Biochemist: The target is the ras-like GTP-binding protein RhoL from the clam Mercenaria mercenaria, and the binder is a nanobody. Everything here, structures and outcomes alike, is computed by a structure prediction model and untested at the bench.
Target sequence: MESDKVKERIFRCSIVGDSFVGKTTLIKQFLGEESTDGPIPTQLQILNCSYFLFMFFSIGNIHTADGFYTVSIFDTTGQHDMDGLRHFPYAQSDTIIVCYSVIDRTSFNNVLQVWIPEIKKYTLKGTHIVLVATHCDRIDIKSAAAIRSEGMSLAKKIGAFRFVEASKYDFETMSKLFEAIVMKIVKRE
Starting nanobody, the first working design: EVQLQASGGGFVQPGGSLRLSCAASGSIIRILASGWFRQAPGKEREFVSAIIIVWGDVSYYADSVKGRFTISRDNSKNTVYLQMNSLRAEDTATYYCAPLLLISSGRPEYYWGQGTQVTVSS

Co-folded model of the target and the binder:
């Protein structure tokens, strides 16, 4: 009964970061369809060509020990022509997922220079932050410890409650991240 | 099982108004978002309007209908509406609603209505 029950609370996450850091790939991994081109874990993505407004968010669920929780993810990548559309989700978000690429120094620097200032301006009190480093499958092993240490230091500086290293082929990492996001809020509430 | 019931179409003179509705029933927890799309004979289906309910009723409109059409919803009835004012001949089409529903299994799914004809006399 209880562990299979769908919970009514919907958790809202915004995902932010420079273009091309792989935000869309992270969302697909969360949706967990076992295909990285997952034609329809998001009918939203097929519909993006015809119904572009639905390309801005995705919905999935997280199975926990006390039931299924619904998570909606707003993806700022698709905001090209709509004034203010990027900022309205910040006030509605329980958690902001801030992304950078380990192969793009500018995206790393922009966490502090661009994204955190924007987030702090538009979020409400109590909004959680998570930091995700992407493209971790594309660095050589000799650099991995330094890159992890740098990301962990950034996470501490921005007050993120979790730092995650994501790679193209690791679908479980994002599922576990979203479970941690949900449980962080459920325990507070 | 989910059922969509669309209504409100018909014949109207230029400058007139119609209100389309799309009601969802069945094994539904809630409506998360909905779109309206239309297809004129011999043309591709095109986007008309959308409302993103899960993020606080944010509404979007195709440029061709901005200022004339208004999308809205009634959560108690799982119903989405499209108020169409100042109708023009080029608005003649079959109109389809496409809600995104959280169904009882916990899965978000899109459903498509069967279509409602709107005809605006030229």
């Amino acid at each position: 009964m209880e562990s299979d029950k769908v919970k009514e609370r919907i958790f809202r996450c915004s995902i932010v970061g420079d273009s091309f850091v792989g935000k869309t790939t992270l969302i697909k991994q969360f949706l967990g369809e076992e295909s990285t081109d997952g034609p329809i874990p998001t009918q939203l993505q097929i519909l993006n060509c015809s119904y572009f407004l639905f390309m801005f968010f995705s919905i999935g669920n997280i199975h926990t020990a006390d039931g299924f929780y619904t998570v909606s993810i707003f993806d700022t990548t698709g905001q090209h022509d709509m004034d203010g559309l990027r900022h309205f989700p910040y006030a509605q978000s329980d958690t902001i997922i801030v992304c950078y690429s380990v192969i793009d120094r500018t995206s790393f620097n922009n966490v502090l220079q661009v994204w955190i200032p924007e987030i702090k301006k538009y979020t409400l009190k109590g909004t959680h932050i998570v930091l995700v480093a992407t493209h971790c499958d594309r660095i050589d092993i000799k650099s991995a410890a330094a890159i992890r240490s740098e990301g962990m230091s950034l996470a501490k500086k921005i007050g993120a409650f979790r730092f995650v290293e994501a790679s193209k082929y690791d679908f479980e990492t994002m599922s576990k991240l979203f479970e941690a996001i949900v449980m962080k809020i459920v325990k507070r509430e | 099982e989910v059922q969509l019931q669309a209504s409100g179409g018909g014949f109207v003179q230029p400058g007139g108004s119609l209100r389309l509705s799309c009601a969802a029933s069945g094994s539904i927890i809630r409506i998360l978002a909905s779109g309206w799309f239309r297809q004129a004979p011999g043309k591709e289906r095109e986007f008309v309007s959308a409302i993103i309910i899960v993020w606080g009723d944010v509404s979007y409109y195709a440029d061709s209908v901005k200022g004339r059409f208004t999308i809205s919803r009634d959560n108690s009835k799982n119903t989405v509406y499209l108020q169409m004012n100042s109708l023009r001949a080029e608005d003649t089409a079959t109109y389809y609603c496409a809600p995104l529903l959280l169904i009882s299994s916990g899965r978000p799914e899109y459903y498509w209505g069967q279509g409602t004809q709107v005809t605006v006399s030229s």
The first round joins two mutations in CDR2, W55->L + V58->N. The starting design has no pose clear enough to say what W55 or V58 touches. Would the variant bind the target weaker than the working design, or stronger?

Structural biologist: Weaker, most likely, by the prediction. The variant has no reliable pose either, so contacts can't explain it. One plausible reading is that L55 gives up a large aromatic surface and N58 adds polarity where V58 was greasy. The starting design stays.

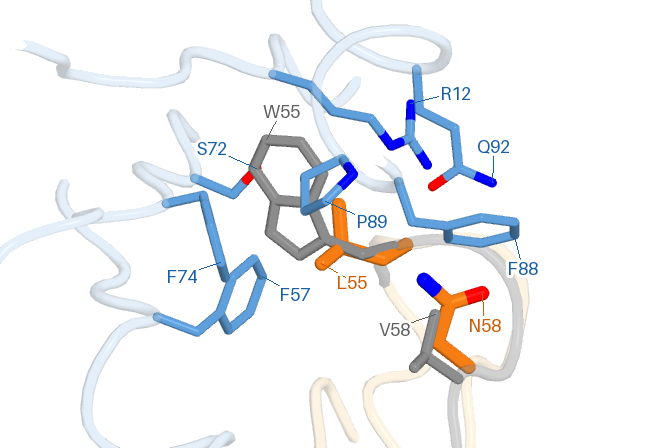
Close-up of W55->L + V58->N, with the old side chains gray, the new ones orange and the target's residues blue, among them R12, F57, F88 and Q92. Each close-up shows one of several predicted models, with close polar atoms joined by dashes; the text follows the consensus of the predictions, so the two can differ.

Biochemist: Next, G35->W in CDR1 + G106->F in CDR3. Both glycines sit in the same unresolved starting pose. Does this variant retain less affinity than the working design?

Structural biologist: No, it is predicted to retain about the same. The model now places W35 against the target's L44 and F52, and F106 against its F68. Those are sensible greasy contacts, yet they bring no predicted gain, and the contacts don't say why. Neither mutation is kept.

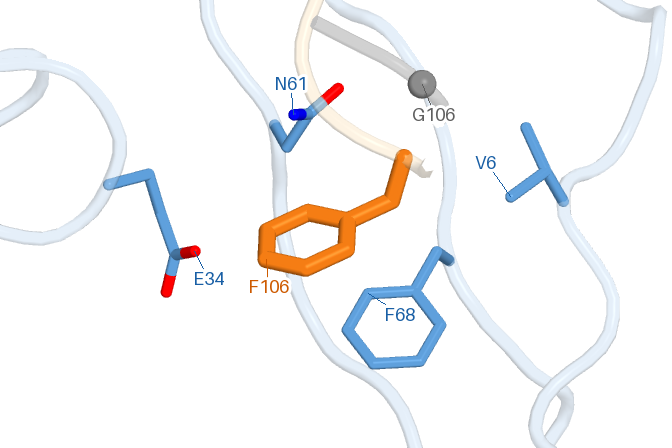
Close-up of G106->F, with the target's V6, E34, N61 and F68.

Biochemist: The third round is R30->Y + G35->V in CDR1, with I52->K in CDR2. The old contacts are still undefined. After these changes, how well does the binder bind?

Structural biologist: Probably less well than before, by the prediction. No dependable pose emerges, so any reason is tentative: K52 puts a charge where I52 was greasy, and Y30 removes a positive charge. The three can't be separated, and none is carried forward.

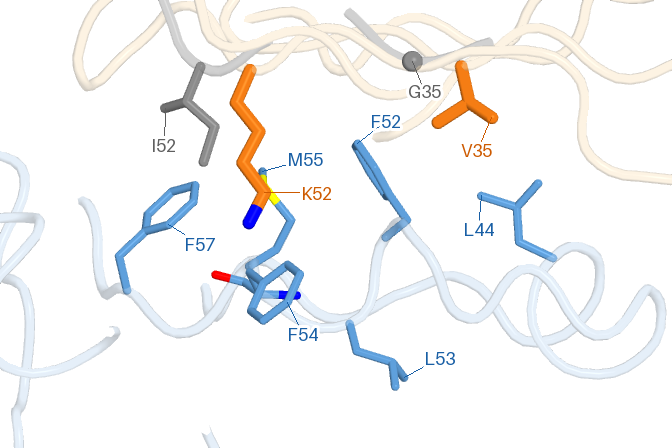
Close-up of I52->K and G35->V, with the target's L44, F52, F54 and F57 among the residues drawn.

Biochemist: Now V54->I in CDR2 + Y110->L in CDR3, again from a start with no clear contacts. Is the pair deleterious to binding?

Structural biologist: No; it is predicted to be advantageous. I54 packs against the target's I10, while its backbone hydrogen-bonds to R12. L110 rests on F54. A likely reason is added greasy contact, though the pair doesn't show which mutation matters more. Both enter the working design.

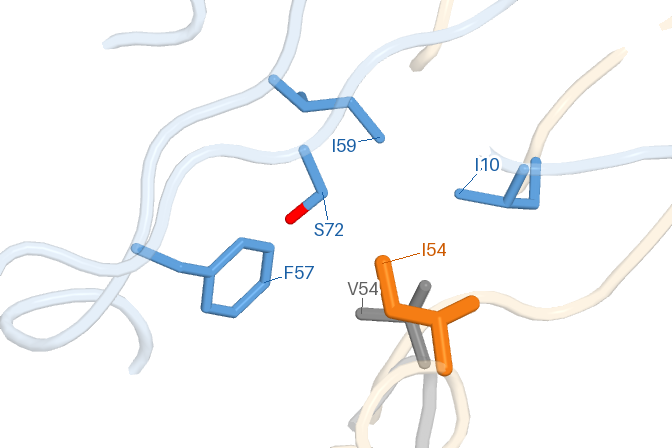
Close-up of V54->I, with the target's I10, F57, I59 and S72.

Biochemist: With a pose to read, G56 in CDR2 only grazes the target's Q92, and V58 lies against F88. If the working design acquires G56->S + V58->T, which direction would binding move?

Structural biologist: Downward, most likely, in the model's estimate. The variant loses its clear pose, so no new contacts can be read. T58 is more polar than V58, which may suit the aromatic F88 less well, but S56 could also contribute. Both are dropped.

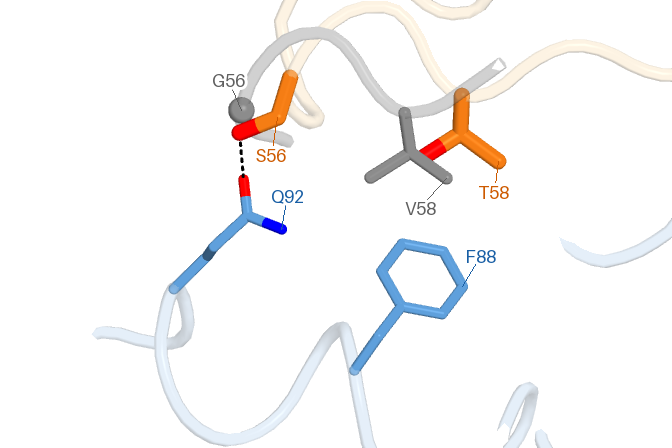
Close-up of V58->T and G56->S, with the target's F88 and Q92.

Biochemist: Position 58 comes up again: I29->L in CDR1 + V58->P in CDR2. I29 packs on the target's V6 and E8, and V58 on F88. Would this variant bind weaker than the working design, or stronger?

Structural biologist: Stronger, most likely, as predicted. Yet L29 and P58 touch the same target residues as their predecessors. Elsewhere, the backbone of W55 gains a hydrogen bond to Q92, and Y60, in the framework, loses its packing on F56. Proline does keep position 58 nonpolar, but the contacts don't settle the cause. Both mutations are carried forward.

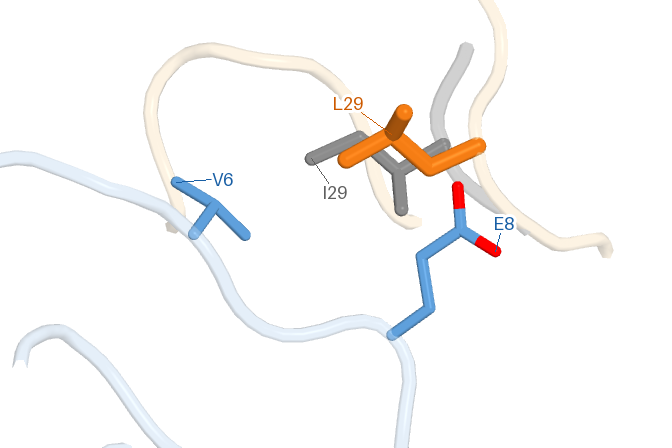
Close-up of I29->L, with the target's V6 and E8.

Biochemist: Next is I54->E in CDR2 + S105->F in CDR3. I54 packs on the target's I10 and has its backbone hydrogen bond to R12; S105 just brushes V6. Does the variant retain less affinity than the working design?

Structural biologist: Yes, it is predicted to retain far less. E54 keeps the backbone bond and adds a salt bridge with R12, but its packing on I10 is gone. F105 packs on K7. The pose shifts: L29 leaves V6 and E8, Y60 leaves M55, and the binder's R30 comes near the like-charged R12. Perhaps the new salt bridge doesn't repay the lost greasy contact, though F105 may share the blame. Neither is kept.

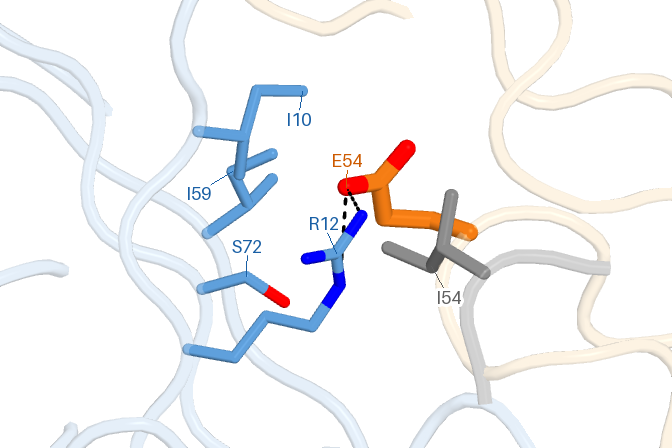
Close-up of I54->E, with the target's I10, R12, I59 and S72.

Biochemist: The same glutamate returns in different company: L32->D + G35->P in CDR1, with I54->E. L32 packs on the target's I59, G35 has no lasting contact, and I54 is as before. After these, how well does the binder bind?

Structural biologist: Probably much less well than before, by the prediction, and with no pose to trust. Two greasy side chains that faced isoleucines become acids, a likely mismatch, but P35 is also present. The working design is unchanged.

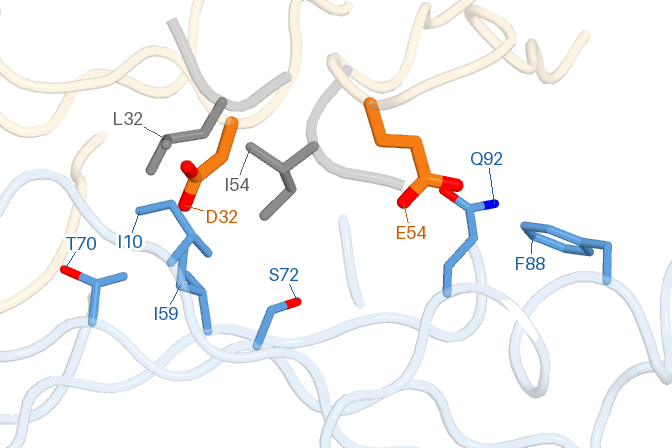
Close-up of I54->E and L32->D, the variant laid onto the earlier design's pose, with the target's I10, I59, T70 and S72 among the residues drawn.

Biochemist: Now R30->S in CDR1, I54->V in CDR2 and L110->E in CDR3. The side chain of R30 hydrogen-bonds to the backbone of the target's E8, I54 holds I10 and R12, and L110 has no stable contact. Is the trio deleterious?

Structural biologist: Yes, strongly deleterious, according to the prediction. No clear pose survives. S30 is shorter and uncharged, V54 is smaller, and E110 brings in a negative charge; any of these could hurt, and the round can't apportion the loss. All three are dropped.

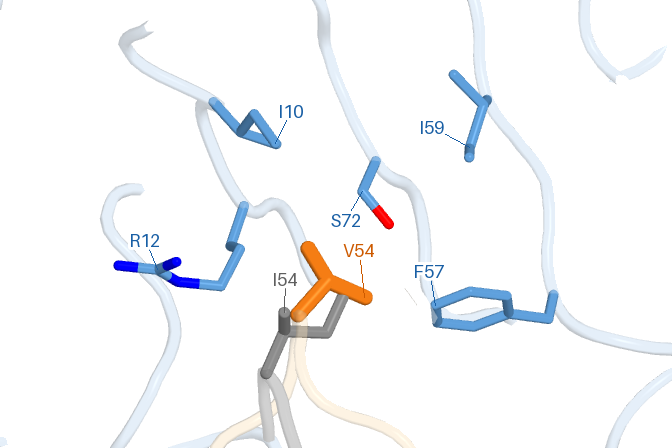
Close-up of I54->V, with the target's I10, R12, F57, I59 and S72.

Biochemist: Next, R30->A in CDR1, I52->K in CDR2 and L100->T in CDR3. R30 still bonds to the backbone of E8, while I52 and L100 both pack on the target's F57. In a hypothetical where the working design acquires all three, where would binding go?

Structural biologist: Downward, most likely, and by a large margin in the prediction. The pose is no longer dependable. K52 and T100 are both poorer partners for an aromatic ring than the side chains they replace, and A30 loses the arginine's bonding ability. Their shares can't be split, and none is kept.

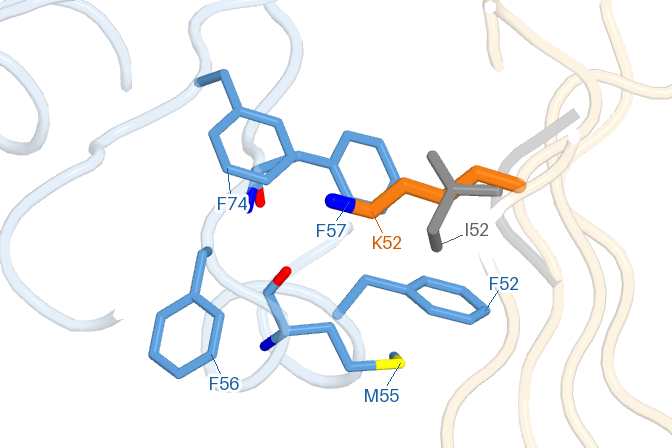
Close-up of I52->K, the variant laid onto the earlier design's pose, with the target's F52, F56, F57 and F74 among the residues drawn.

Biochemist: This round is L29->I in CDR1, with L102->R + P108->A in CDR3. L29 packs on the target's V6 and E8, L102 on V6, and P108 on I59. Would the variant bind weaker than the working design, or stronger?

Structural biologist: Stronger, most likely, as predicted. The side chain of R102 hydrogen-bonds to the backbone of E8 and R9 and to T70, and also packs on R9. A108 makes a backbone hydrogen bond to N61, while I29 has no lasting contact. As the pose shifts, R30 forms a salt bridge with E8 but also nears R12, and R107 packs on F68; L32 loses I59, and G106 loses its backbone bond to N61. The new polar contacts of R102 are a plausible reason, not an isolated one. All three are carried forward, which returns position 29 to its original isoleucine.

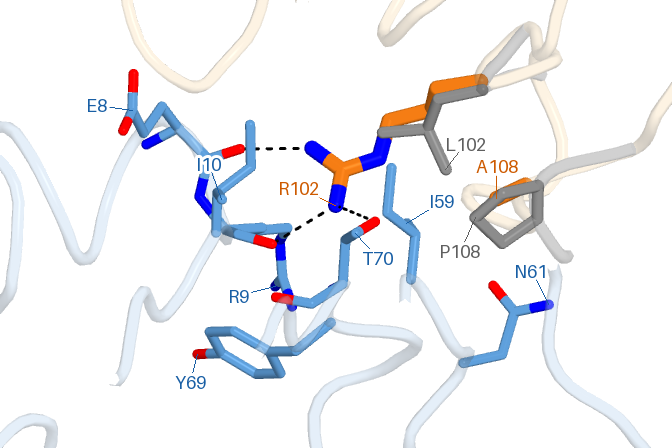
Close-up of L102->R and P108->A, with the target's E8, R9, I59, N61 and T70 among the residues drawn.

Biochemist: A single mutation now, L100->V in CDR3. L100 packs on the target's F52, F54 and I59. Does the variant retain less affinity than the working design?

Structural biologist: No, it is predicted to hold more. V100 packs on L53 and I59. The pose adjusts so that L32 regains I59 and R30 no longer crowds the like-charged R12. The smaller side chain may simply fit better here. V100 joins the working design, and this time the credit belongs to one mutation.

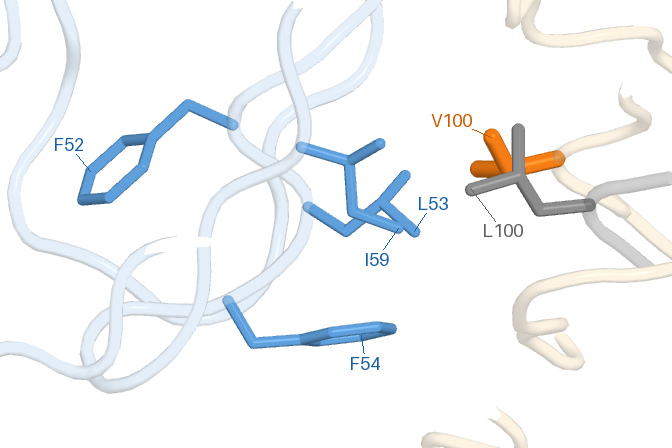
Close-up of L100->V, with the target's F52, L53, F54 and I59.

Biochemist: Another single: G106->P in CDR3. G106 makes only light contact with the target's N61, F68 and T70. After it, how well does the binder bind?

Structural biologist: Probably far less well than before, by the prediction. P106 does pack on F68, but the pose shifts and V100 loses I59. Proline is more rigid than glycine, so the loop may no longer settle the same way. G106 stays.

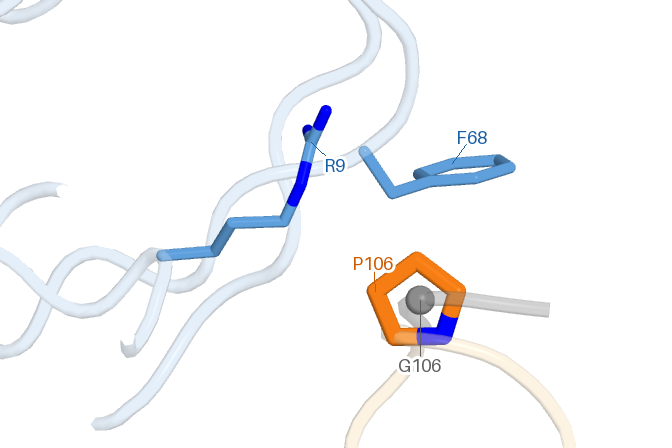
Close-up of G106->P, with the target's R9 and F68.

Biochemist: Back to CDR1 with R30->M + S34->R. R30 has its salt bridge with the target's E8 and packs on I10; S34 barely meets F54. Is the pair deleterious?

Structural biologist: Yes, with a large predicted loss. Neither M30 nor R34 finds a stable contact. In the shifted pose W55 reaches I73, Y60 reaches L85 and L101 reaches F57, but L32 and V100 both leave I59 and W55 loses its backbone bond to Q92. M30 can't replace the charge pairing with E8, a likely part of the loss, though R34 is not cleared. Neither is kept.

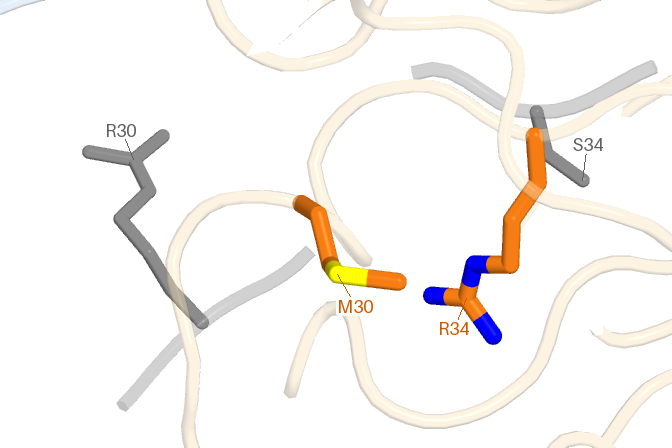
Close-up of R30->M and S34->R, the old binder laid onto the new pose, with no target residue near enough to be drawn.

Biochemist: Next, G35->S in CDR1, I52->E in CDR2 and G106->A in CDR3. I52 packs on the target's F54 and F57, G106 touches lightly as before, and G35 has no steady contact. Which direction would binding move?

Structural biologist: Downward, most likely, and steeply in the prediction, with no clear pose left. An acid at 52 is a poor match for two phenylalanines, which is the likeliest reason, but the other two mutations can't be excluded. The working design stands.

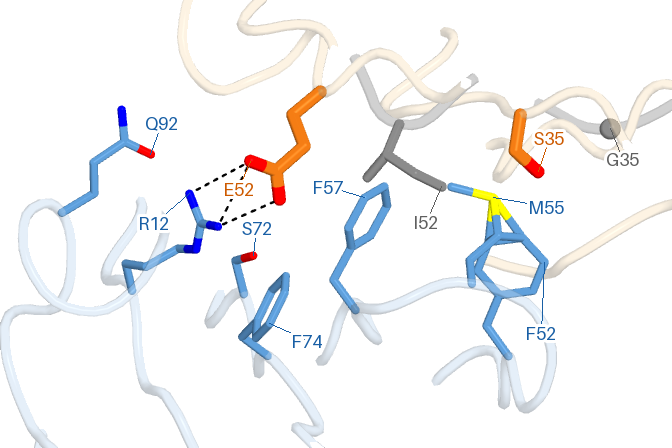
Close-up of I52->E and G35->S, with the target's F52, F57, S72 and F74 among the residues drawn.

Biochemist: Now S34->Y in CDR1 + W55->F in CDR2. S34 grazes F54. W55 is far busier: it packs on the target's R12, C13, F57, S72, F74, P89 and Q92, hydrogen-bonds to S72, and has a backbone bond to Q92. Would the variant bind weaker than the working design, or stronger?

Structural biologist: Weaker, most likely, and by a wide predicted margin. The pose can't be trusted, so the fate of those contacts is unknown. F55 is still aromatic but smaller, and its side chain can't hydrogen-bond as tryptophan's can. That may explain much of the loss, although Y34 came along too. Both are dropped.

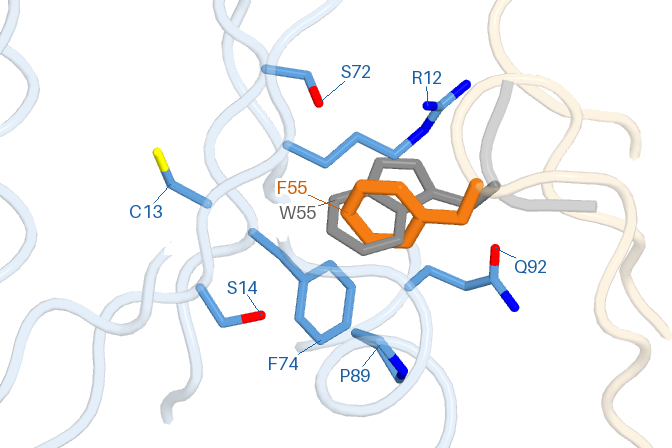
Close-up of W55->F, with the target's R12, S72, F74, P89 and Q92 among the residues drawn.

Biochemist: L110->F in CDR3, alone. L110 makes only slight contact with the target's C49. Does the variant retain less affinity than the working design?

Structural biologist: No, it is predicted to retain about the same. F110 touches P39 just as lightly. A position with so little contact probably has little to lose or gain from one greasy side chain replacing another. L110 stays.

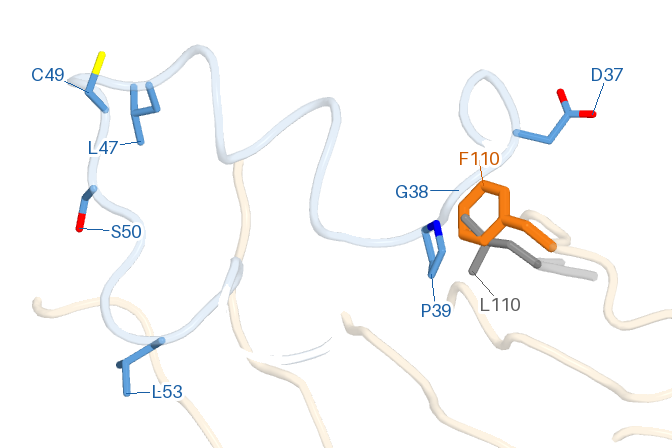
Close-up of L110->F, with the target's P39, L47, C49 and L53 among the residues drawn.

Biochemist: And I54->P in CDR2, alone. I54 now packs on the target's I10 and I59 and keeps its backbone bond to R12. After this mutation, how well does the binder bind?

Structural biologist: Probably far less well than before, by the prediction. P54 keeps the backbone bond but loses both isoleucines. The pose shifts: W55 gains I73, V100 leaves I59, and R102 loses its bonds to the backbone of E8 and R9. Proline is nonpolar too, so greasiness alone is not enough; isoleucine's shape probably matters. I54 stays.

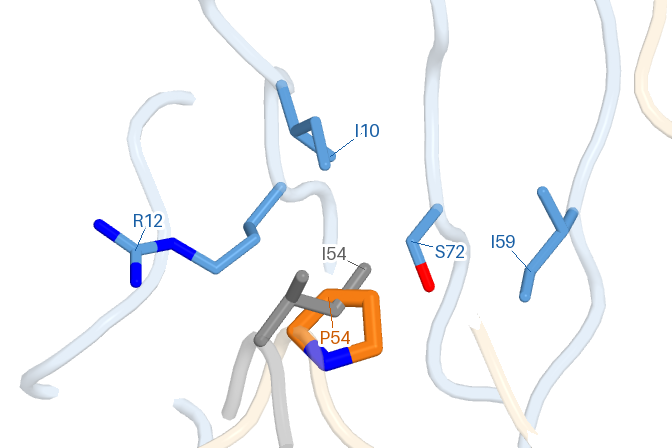
Close-up of I54->P, with the target's I10, R12, I59 and S72.

Biochemist: So which design ends up best?

Structural biologist: The one carrying V54->I, V58->P, L100->V, L102->R, P108->A and Y110->L. It is predicted to bind far better than the start, with moderate confidence in its interface.
Final nanobody: EVQLQASGGGFVQPGGSLRLSCAASGSIIRILASGWFRQAPGKEREFVSAIIIIWGDPSYYADSVKGRFTISRDNSKNTVYLQMNSLRAEDTATYYCAPVLRISSGRAELYWGQGTQVTVSS

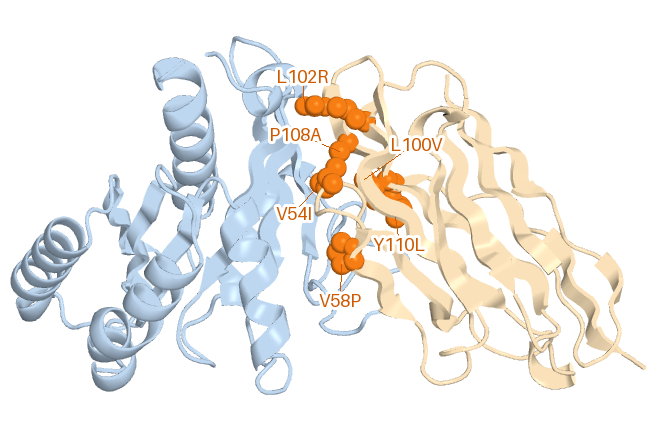
The whole final complex, target pale blue and binder pale orange, with the side chains that differ from the start shown as orange spheres.

Biochemist: What does this target want from a binder?

Structural biologist: The predictions favor a greasy center with charged and polar contacts around it. In CDR2, I54 sits against the target's I10 and I59. Proline alone fails there, and glutamate and valine fail in company. I52 faces F54 and F57, and every variant with lysine or glutamate there does worse. W55 has the broadest contacts, and both variants that replace it lose, though never with W55 changed alone. At 58, proline arrives in an improving pair, while asparagine and threonine appear in losing ones.

Biochemist: And the other two loops?

Structural biologist: In CDR1, keep R30 for the target's E8; tyrosine, serine, alanine and methionine all appear in losing combinations. L32 suits I59, and aspartate there falls in a losing trio. In CDR3, valine at 100 is the clearest gain, since it was tested alone. R102 reaches E8, R9 and T70, but it arrived with two other mutations. R107 pairs with E34 and was never varied. Leave G106 as glycine: proline alone is costly, and neither phenylalanine nor alanine helps in combination. Position 110 tolerates leucine or phenylalanine.

Biochemist: What should be avoided?

Structural biologist: Above all, charge at 52 or 54, and proline at 54 or 106. Be wary, too, of judging a mutation by its own new contact: E54 gains a salt bridge and P106 gains packing, yet both variants are predicted to bind far less well.